Side chain replacements in a minibinder

The target is a mycothiol-dependent maleylpyruvate isomerase metal-binding domain-containing protein from Mycobacteriales.

Target sequence: MIECCAALDDEQWAAPSAAPGWSVAEVVIHMTILARAVATPGAAAFAATRDLERLNEQLVDDKRSHTTKHVLPEFETWSRRGERALSLITAPGLRRIGFPVGELGWYRLDLVPAMLIFDWHTHLRHDIAAALDLAPPPTDPLRMSAVTTWLTALLERSHREALAWLDAPVALTLTGPGGGTWRIESRSGRLRVRPGQAAGAAAHIAALALEFPQWATRRLPWRAGAVAITGDAELGARVLDSINLV

Starting binder, the first template: GPSDEETEKVANYLITVAEYQFKDASDEDKEEKKKSFLKFVEVFLSLFGLGHIADKVFKKILKII

The two are predicted to dock like this:
């Protein structure tokens, strides 16, 4: 996954990424901080914060003075330690325990691998490779399934208020690797985003699974993406306008 | 393992989660969320070898929730 960074020279490491305010090196530092959080009690800071974006910036700031030659080895070290921690927290006795992720809501521990895979996929592909005009890092159906699993869970847990107005079901169909169909429903102040059939939905949104992380995180306006709405087009567009998965 | 300073920061963060999540809760699911949160804290402290602060942390959390 990180192999696209192995051949970068000093100028590329120092170059601006597509993540505002971060160099390429700083994006990888951020990815390392998240891997470390999974493996250390430092994860408690992520549970307690009310502003994840500010916490991420502060933690990256604390590491900015480190030389770039240590950036990739540090990521490799903490990704290995993180993998061991993930094996533990996804064990049958632990995997369904809920935990908070700052202001983003509550999630089961078995979603932590998907959260990391999404973070690394999105940063490597869209914030590093695109910024340096490199070929996008390879992906596969398993990684994309993790990406779409995390993003739909995040939508469900973090958009209760943003979609409280929704009074009819909307279907989202993502095609390609990691794709599927989800029904988006709001009832009595609860948002549900669950795998389901498109039949009976008032609006049907069709999009590419590979593009979903880009427009759902507002790296790309959804109107500029390969997104089509059938049925109630105004309803579908309003749902899409309400989504901001940062 | 974590230093005494890091341990105290972790304890304060867990107490902060309880304050933010439960102090003014009017949610129907409040009792289920309390159970899930207490289990999370128990597992978290055990996982990272912080059992020695459990009594202190739980005492403070139970006053909040």
């Amino acid at each position: 996954m990180i192999e696209c960074c192995a051949a970068l020279d000093d100028e590329q490491w120092a170059a601006p990424s597509a993540a505002p305010g971060w160099s390429v090196a700083e994006v990888v530092i951020h990815m390392t901080i998240l891997a470390r959080a999974v493996a250390t009690p430092g994860a408690a800071a992520f549970a307690a914060t009310r502003d994840l974006e500010r916490l991420n910036e502060q933690l990256v700031d604390d590491k900015r003075s480190h030389t770039t030659k240590h950036v990739l080895p540090e990521f490799e070290t903490w990704s290995r330690r993180g993998e061991r921690a993930l094996s533990l927290i996804t064990a049958p006795g632990l995997r369904r325990i809920g935990f908070p992720v700052g202001e983003l809501g509550w999630y089961r521990l078995d979603l932590v691998p998907a959260m990391l895979i999404f973070d690394w996929h999105t940063h490597l592909r869209h914030d590093i490779a695109a910024a340096l005009d490199l070929a996008p890092p390879p992906t596969d159906p398993l990684r994309m399934s993790a990406v779409t699993t995390w993003l739909t869970a995040l939508l469900e847990r973090s958009h209760r208020e943003a979609l409280a107005w929704l009074d009819a079901p909307v279907a989202l169909t993502l095609t390609g690797p990691g794709g599927g169909t989800w029904r988006i429903e709001s009832r009595s102040g609860r948002l549900r985003v669950r795998p389901g059939q498109a039949a009976g939905a008032a609006a049907h949104i069709a999009a590419l699974a590979l593009e979903f992380p880009q427009w759902a995180t507002r790296r790309l306006p959804w109107r500029a993406g390969a997104v089509a709405i059938t049925g109630d087009a105004e309803l579908g567009a309003r749902v899409l306008d309400s989504i901001n998965l940062v | 393992g974590p230093s005494d300073e890091e341990t105290e920061k972790v304890a304060n963060y867990l107490i902060t989660v309880a304050e933010y999540q439960f102090k003014d809760a009017s949610d129907e699911d409040k009792e289920e969320k309390k159970k899930s949160f207490l289990k999370f804290v128990e597992v978290f402290l055990s996982l990272f070898g912080l059992g020695h602060i459990a009594d202190k942390v739980f005492k403070k959390i139970l006053k909040i929730i």

All structures and outcomes described here are computed predictions, and none comes from an experiment.

1. What happens if we change F to I at position 44 of the binder? The modelled interaction gets weaker. In the binder's second helix, F44 rests against target P41, A43 and A44, while the I44 design has no reliable pose. In this template, the shorter, branched side chain may fill that space less well, and F44 stays.

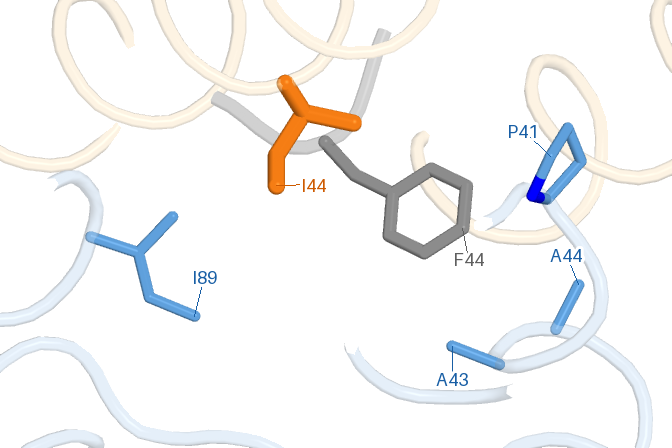
F to I at position 44, with the old side chain in gray, the new one in orange and target P41, A43, A44 and I89 in blue. Each close-up shows one of several predicted models, with close polar atoms joined by dashes; only those that persist from model to model count as bonds in the text.

2. How about F to R at position 40, a turn earlier on that helix? This weakens the modelled interaction, so the template is unchanged. The phenyl ring lies against target F99 and P100, and with arginine the binder's placement is uncertain. A charged group is probably a poor partner for these nonpolar rings.

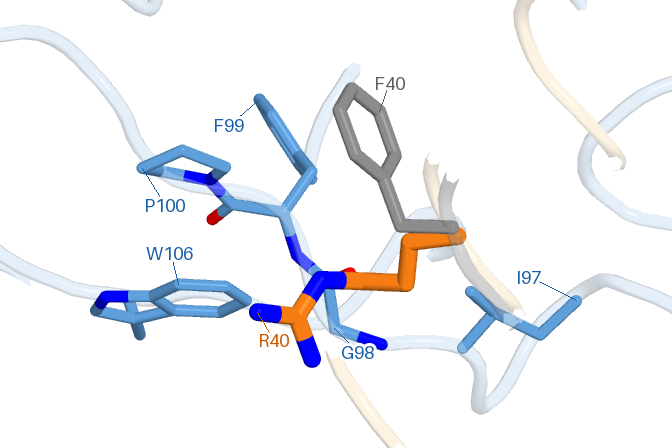
F to R at position 40, laid onto the template's pose, near target I97, F99, P100 and W106.

3. In the first helix, what does V to R at position 10 do? The modelled interaction is weaker, and we keep V10. Valine makes a compact hydrophobic contact with target P41. The arginine design cannot be placed with confidence, plausibly because a long, charged side chain does not suit that spot.

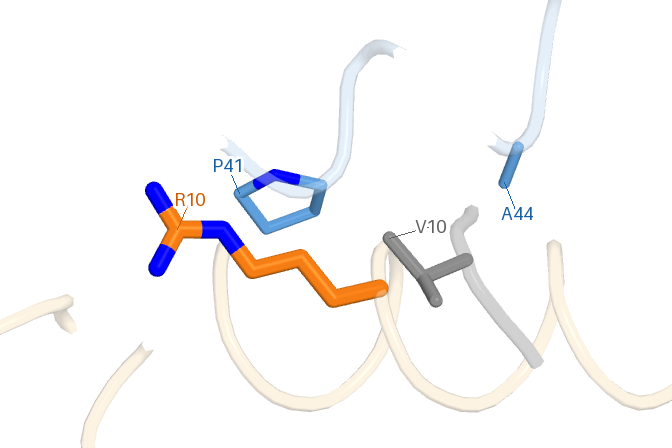
V to R at position 10, beside target P41 and A44.

4. What would you expect from F to G at position 48? The result is a weaker modelled interaction, and the replacement is dropped. From the second helix, F48 covers target A39, T40 and P41. Glycine removes the side chain and tends to loosen helices, and either effect could explain why no dependable pose emerges.

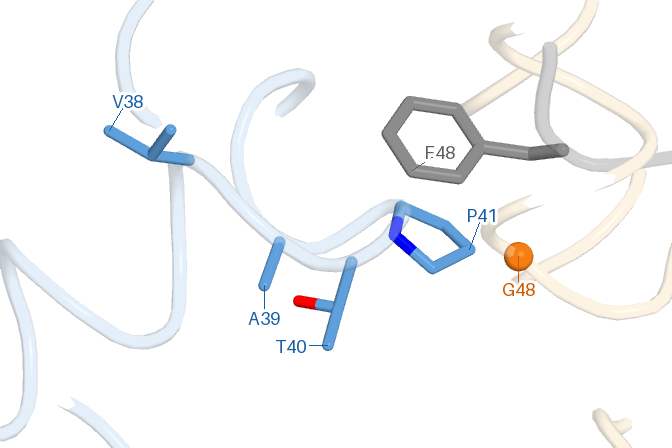
F to G at position 48, beside target V38, A39, T40 and P41.

5. How does F to M at position 44 compare with the template? It makes the modelled interaction weaker, so F44 remains. Methionine is hydrophobic and flexible, but the pose is too uncertain to show whether it takes over the ring's contacts with target P41, A43 and A44. Hydrophobic character alone seems insufficient in this setting.

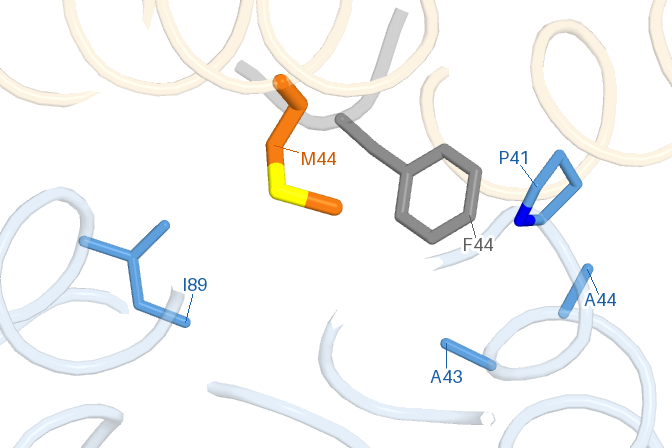
F to M at position 44, with target P41, A43, A44 and I89.

6. What follows from P to Y at position 2, in the binder's opening loop? The modelled interaction gets stronger, and this design becomes the template. Proline only grazes target P41, whereas tyrosine settles against it, and binder L50 now reaches the same residue. Aromatic rings often stack well on proline, which may account for the gain.

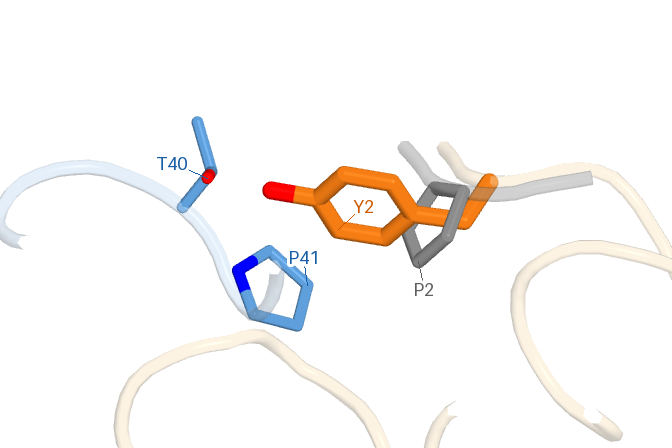
P to Y at position 2, near target T40 and P41.

7. With Y2 in place, what comes of F to I at position 48? The modelled interaction becomes much weaker, and we retain F48. The ring's contacts with target A39, T40 and P41 give way to an uncertain pose. A short, branched side chain probably cannot span that stretch as a flat ring does.

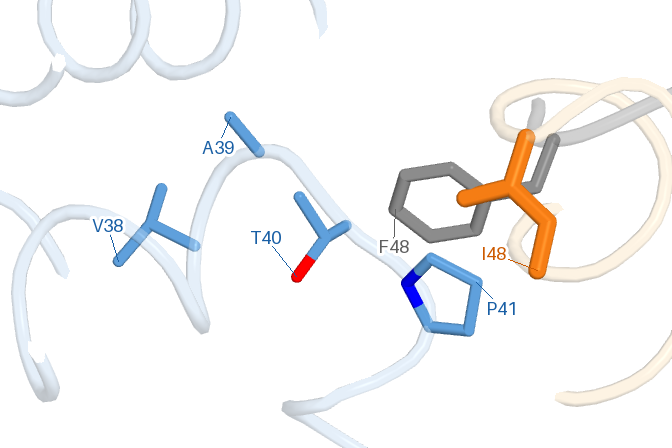
F to I at position 48, with target V38, A39, T40 and P41.

8. Where does Y to W at position 20 take us? The modelled interaction stays about the same, and Y20 is kept. From the first helix, tyrosine leans on target R50. Tryptophan preserves that contact and extends to target G102 and E103, but the wider reach brings no clear advantage, for reasons the contacts do not reveal.

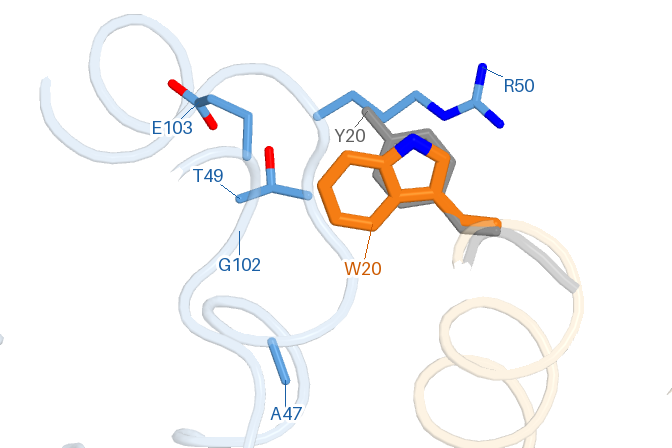
Y to W at position 20, near target T49, R50, G102 and E103.

9. And V to L at position 43, in the second helix? There is little change in the modelled interaction, so the template stands. Valine touches target L94 and I97, while leucine touches only L94. Either aliphatic side chain appears adequate beside this hydrophobic loop.

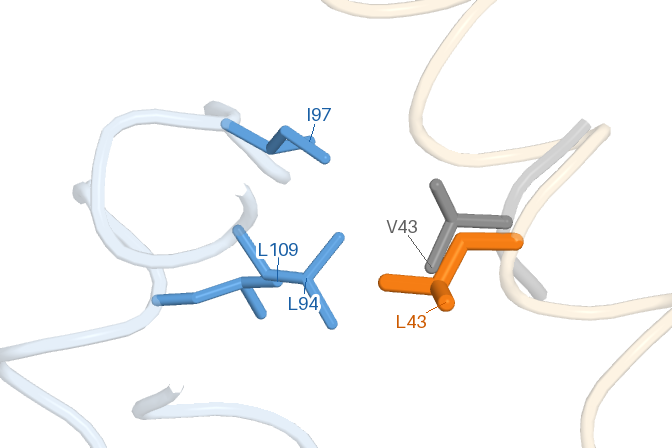
V to L at position 43, with target L94, I97 and L109.

10. What is the effect of adding a hydroxyl, with F to Y at position 48? The modelled interaction weakens, and F48 stays. Tyrosine still covers target A39, T40 and P41, and it adds hydrogen bonds to the backbone of target V38 and T40. The contacts alone do not explain the loss, though those bonds may fail to repay the cost of taking the hydroxyl out of water.

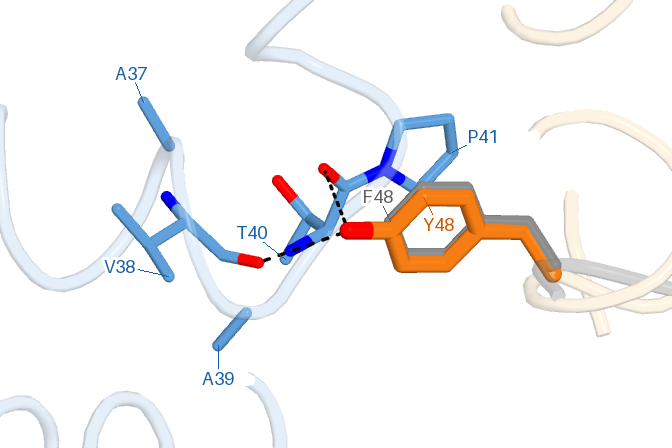
F to Y at position 48, beside target V38, A39, T40 and P41.

11. What if we change K to G at position 33? We get a far weaker modelled interaction and keep the lysine. K33, in the second helix, lies against target W106, and the glycine design has no trustworthy pose. Lysine's long side chain can pack along an aromatic ring, so glycine may sacrifice both that contact and helix stability.

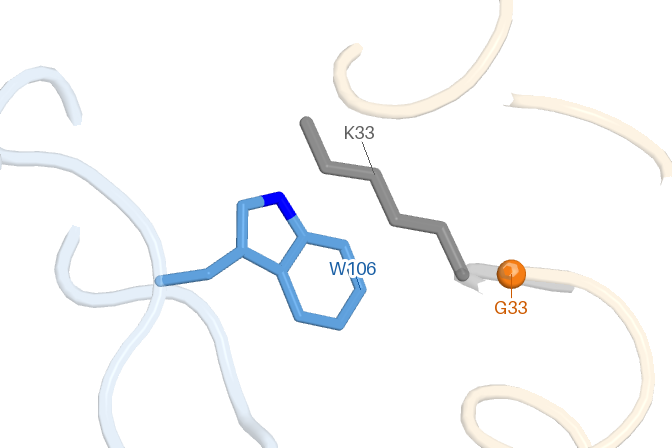
K to G at position 33, laid onto the template's pose, beside target W106.

12. How does the binder respond to F to Y at position 40? Its modelled interaction gets weaker, and the replacement is set aside. Both rings contact target F99, so the contacts offer no direct explanation. Taken with the arginine result, this suggests that the site prefers a wholly nonpolar side chain.

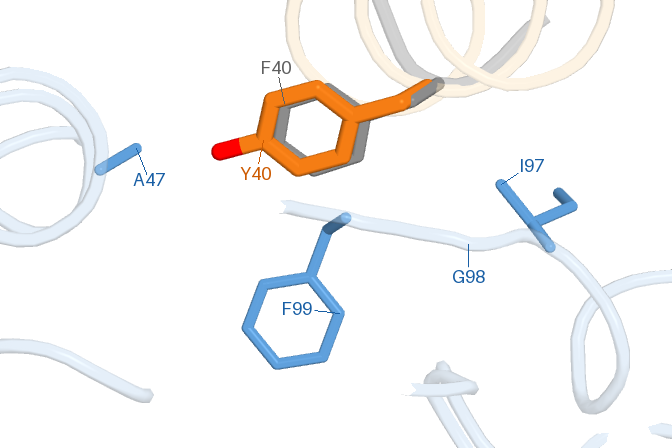
F to Y at position 40, with target A47, I97, G98 and F99.

13. What about Q to Y at position 21, in the first helix? The modelled interaction weakens sharply, so Q21 remains. Glutamine both packs against target W106 and forms a hydrogen bond with it, while the tyrosine design cannot be positioned reliably. A bulky, rigid ring presumably cannot reproduce the amide's geometry.

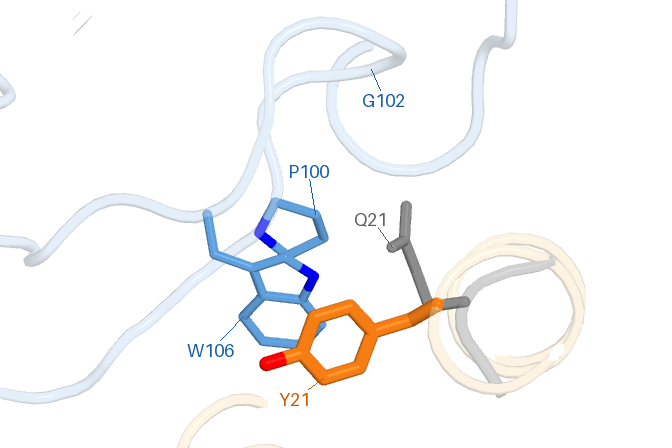
Q to Y at position 21, laid onto the template's pose, near target P100, G102 and W106.

14. A turn earlier, what does V to A at position 17 bring? It strengthens the modelled interaction, and A17 joins Y2 in the template. Valine contacts target A47, A48 and P100, while alanine keeps only A47 and A48. Binder F37 now meets target P100, although binder L50 leaves target P41. The smaller side chain may let neighboring residues settle more favorably.

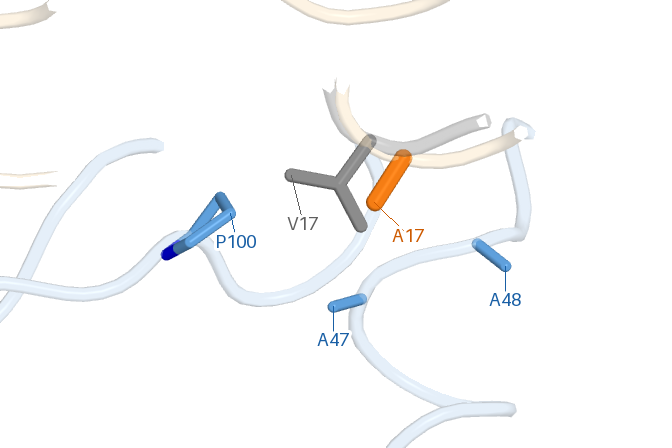
V to A at position 17, with target A47, A48 and P100.

15. On this template, how does Y to L at position 20 fare? The modelled interaction is essentially unchanged, and tyrosine stays. Both residues contact target A48, T49 and R50, and the leucine design adds a backbone hydrogen bond to R50. Binder F40 gains target P100 and W106, but binder Q21 loses P100, binder F22 loses W106, and binder E28 loses its salt bridge to target R190. These shifts may roughly cancel.

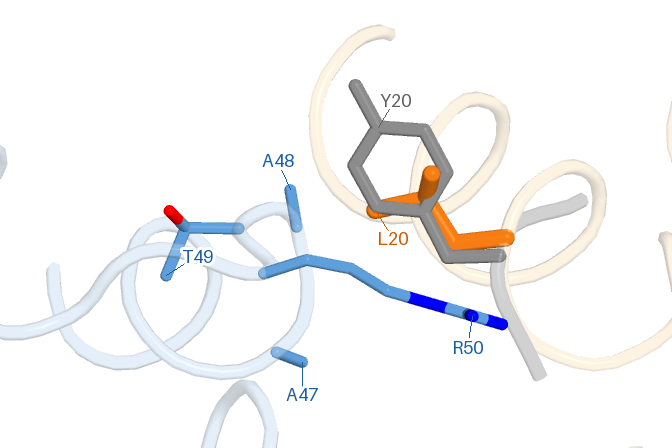
Y to L at position 20, beside target A47, A48, T49 and R50.

16. What do you predict for F to I at position 44 on the current template? The modelled interaction gets stronger, and I44 is carried forward. F44 here touches target P41 and A44, and isoleucine retains only P41. Elsewhere, binder Q21 gains a hydrogen bond to the backbone of target A47, binder S36 meets target G98, and binder L50 returns to target P41, while binder V43 loses target L94. The same replacement was unfavorable in the first design, so Y2, A17 or both seem to let the binder seat itself differently around the smaller residue.

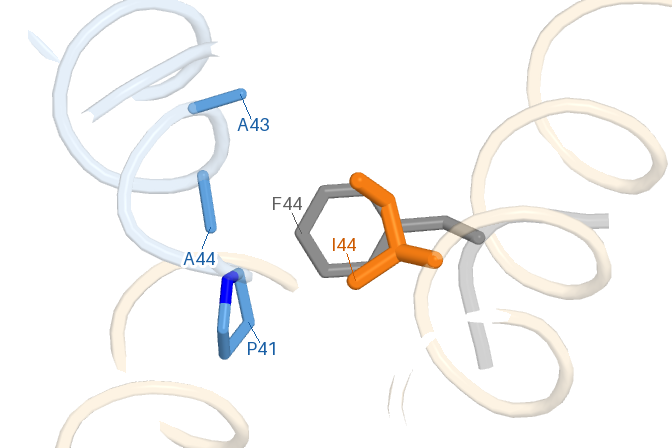
F to I at position 44, near target P41, A43 and A44.

17. With I44 present, what does Y to W at position 20 do? The modelled interaction holds about level, and the template keeps Y20. Tyrosine contacts target T49 and R50. Tryptophan adds target A48, G102 and E103, along with hydrogen bonds to the backbone of A48 and T49. Binder Q21, however, stops packing against target W106, which may offset those additions.

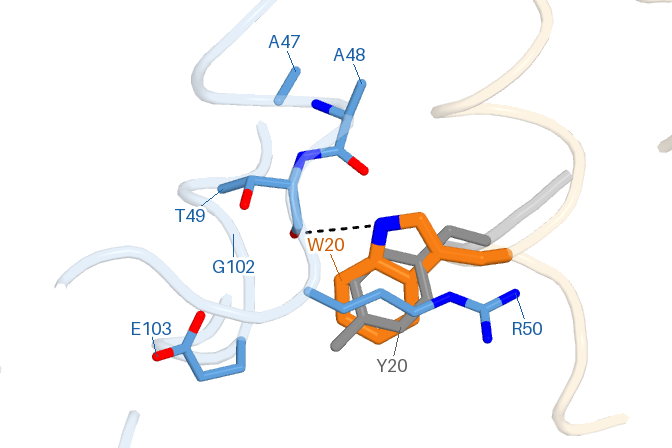
Y to W at position 20, with target A48, T49, R50, G102 and E103.

The best design overall is design 16, which combines P to Y at position 2, V to A at position 17 and F to I at position 44. Its modelled interaction is much stronger than that of the starting binder, and its interface is predicted with confidence.

Final sequence: GYSDEETEKVANYLITAAEYQFKDASDEDKEEKKKSFLKFVEVILSLFGLGHIADKVFKKILKII

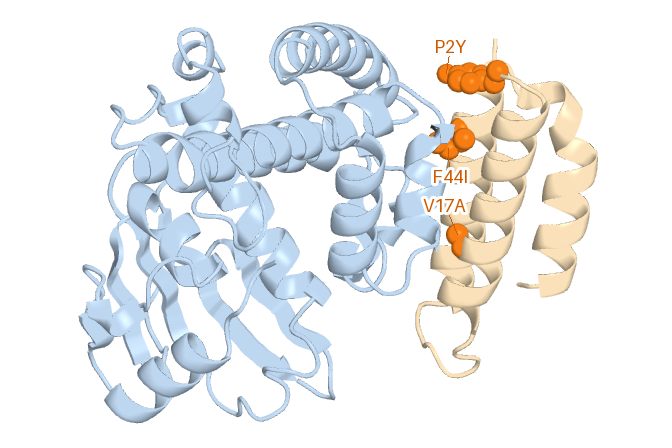
The whole final complex, with the target in pale blue, the binder in pale orange and the side chains that differ from the start as orange spheres.

So what does this target want from a binder? Around target P41, the predictions favor a largely hydrophobic cover made of binder Y2, V10, I44, F48 and L50. Phenylalanine is preferred at position 48, and also at position 40 against target F99. At target W106, they favor the hydrogen-bonding amide of binder Q21 and the long side chain of binder K33.

Size depends on the surroundings. The predictions prefer a small alanine at binder position 17, facing target A47 and A48, and favor isoleucine at position 44 only in the template that already has Y2 and A17. Position 20 accepts Y, W or L about equally, and position 43 accepts V or L.

In the binder, the predictions argue against arginine at 10 or 40, glycine at 33 or 48, isoleucine at 48, tyrosine at 21, 40 or 48, and methionine at 44 in the starting template. Added contacts or hydrogen bonds do not by themselves ensure a stronger modelled interaction, so each replacement is best judged with the whole interface in view.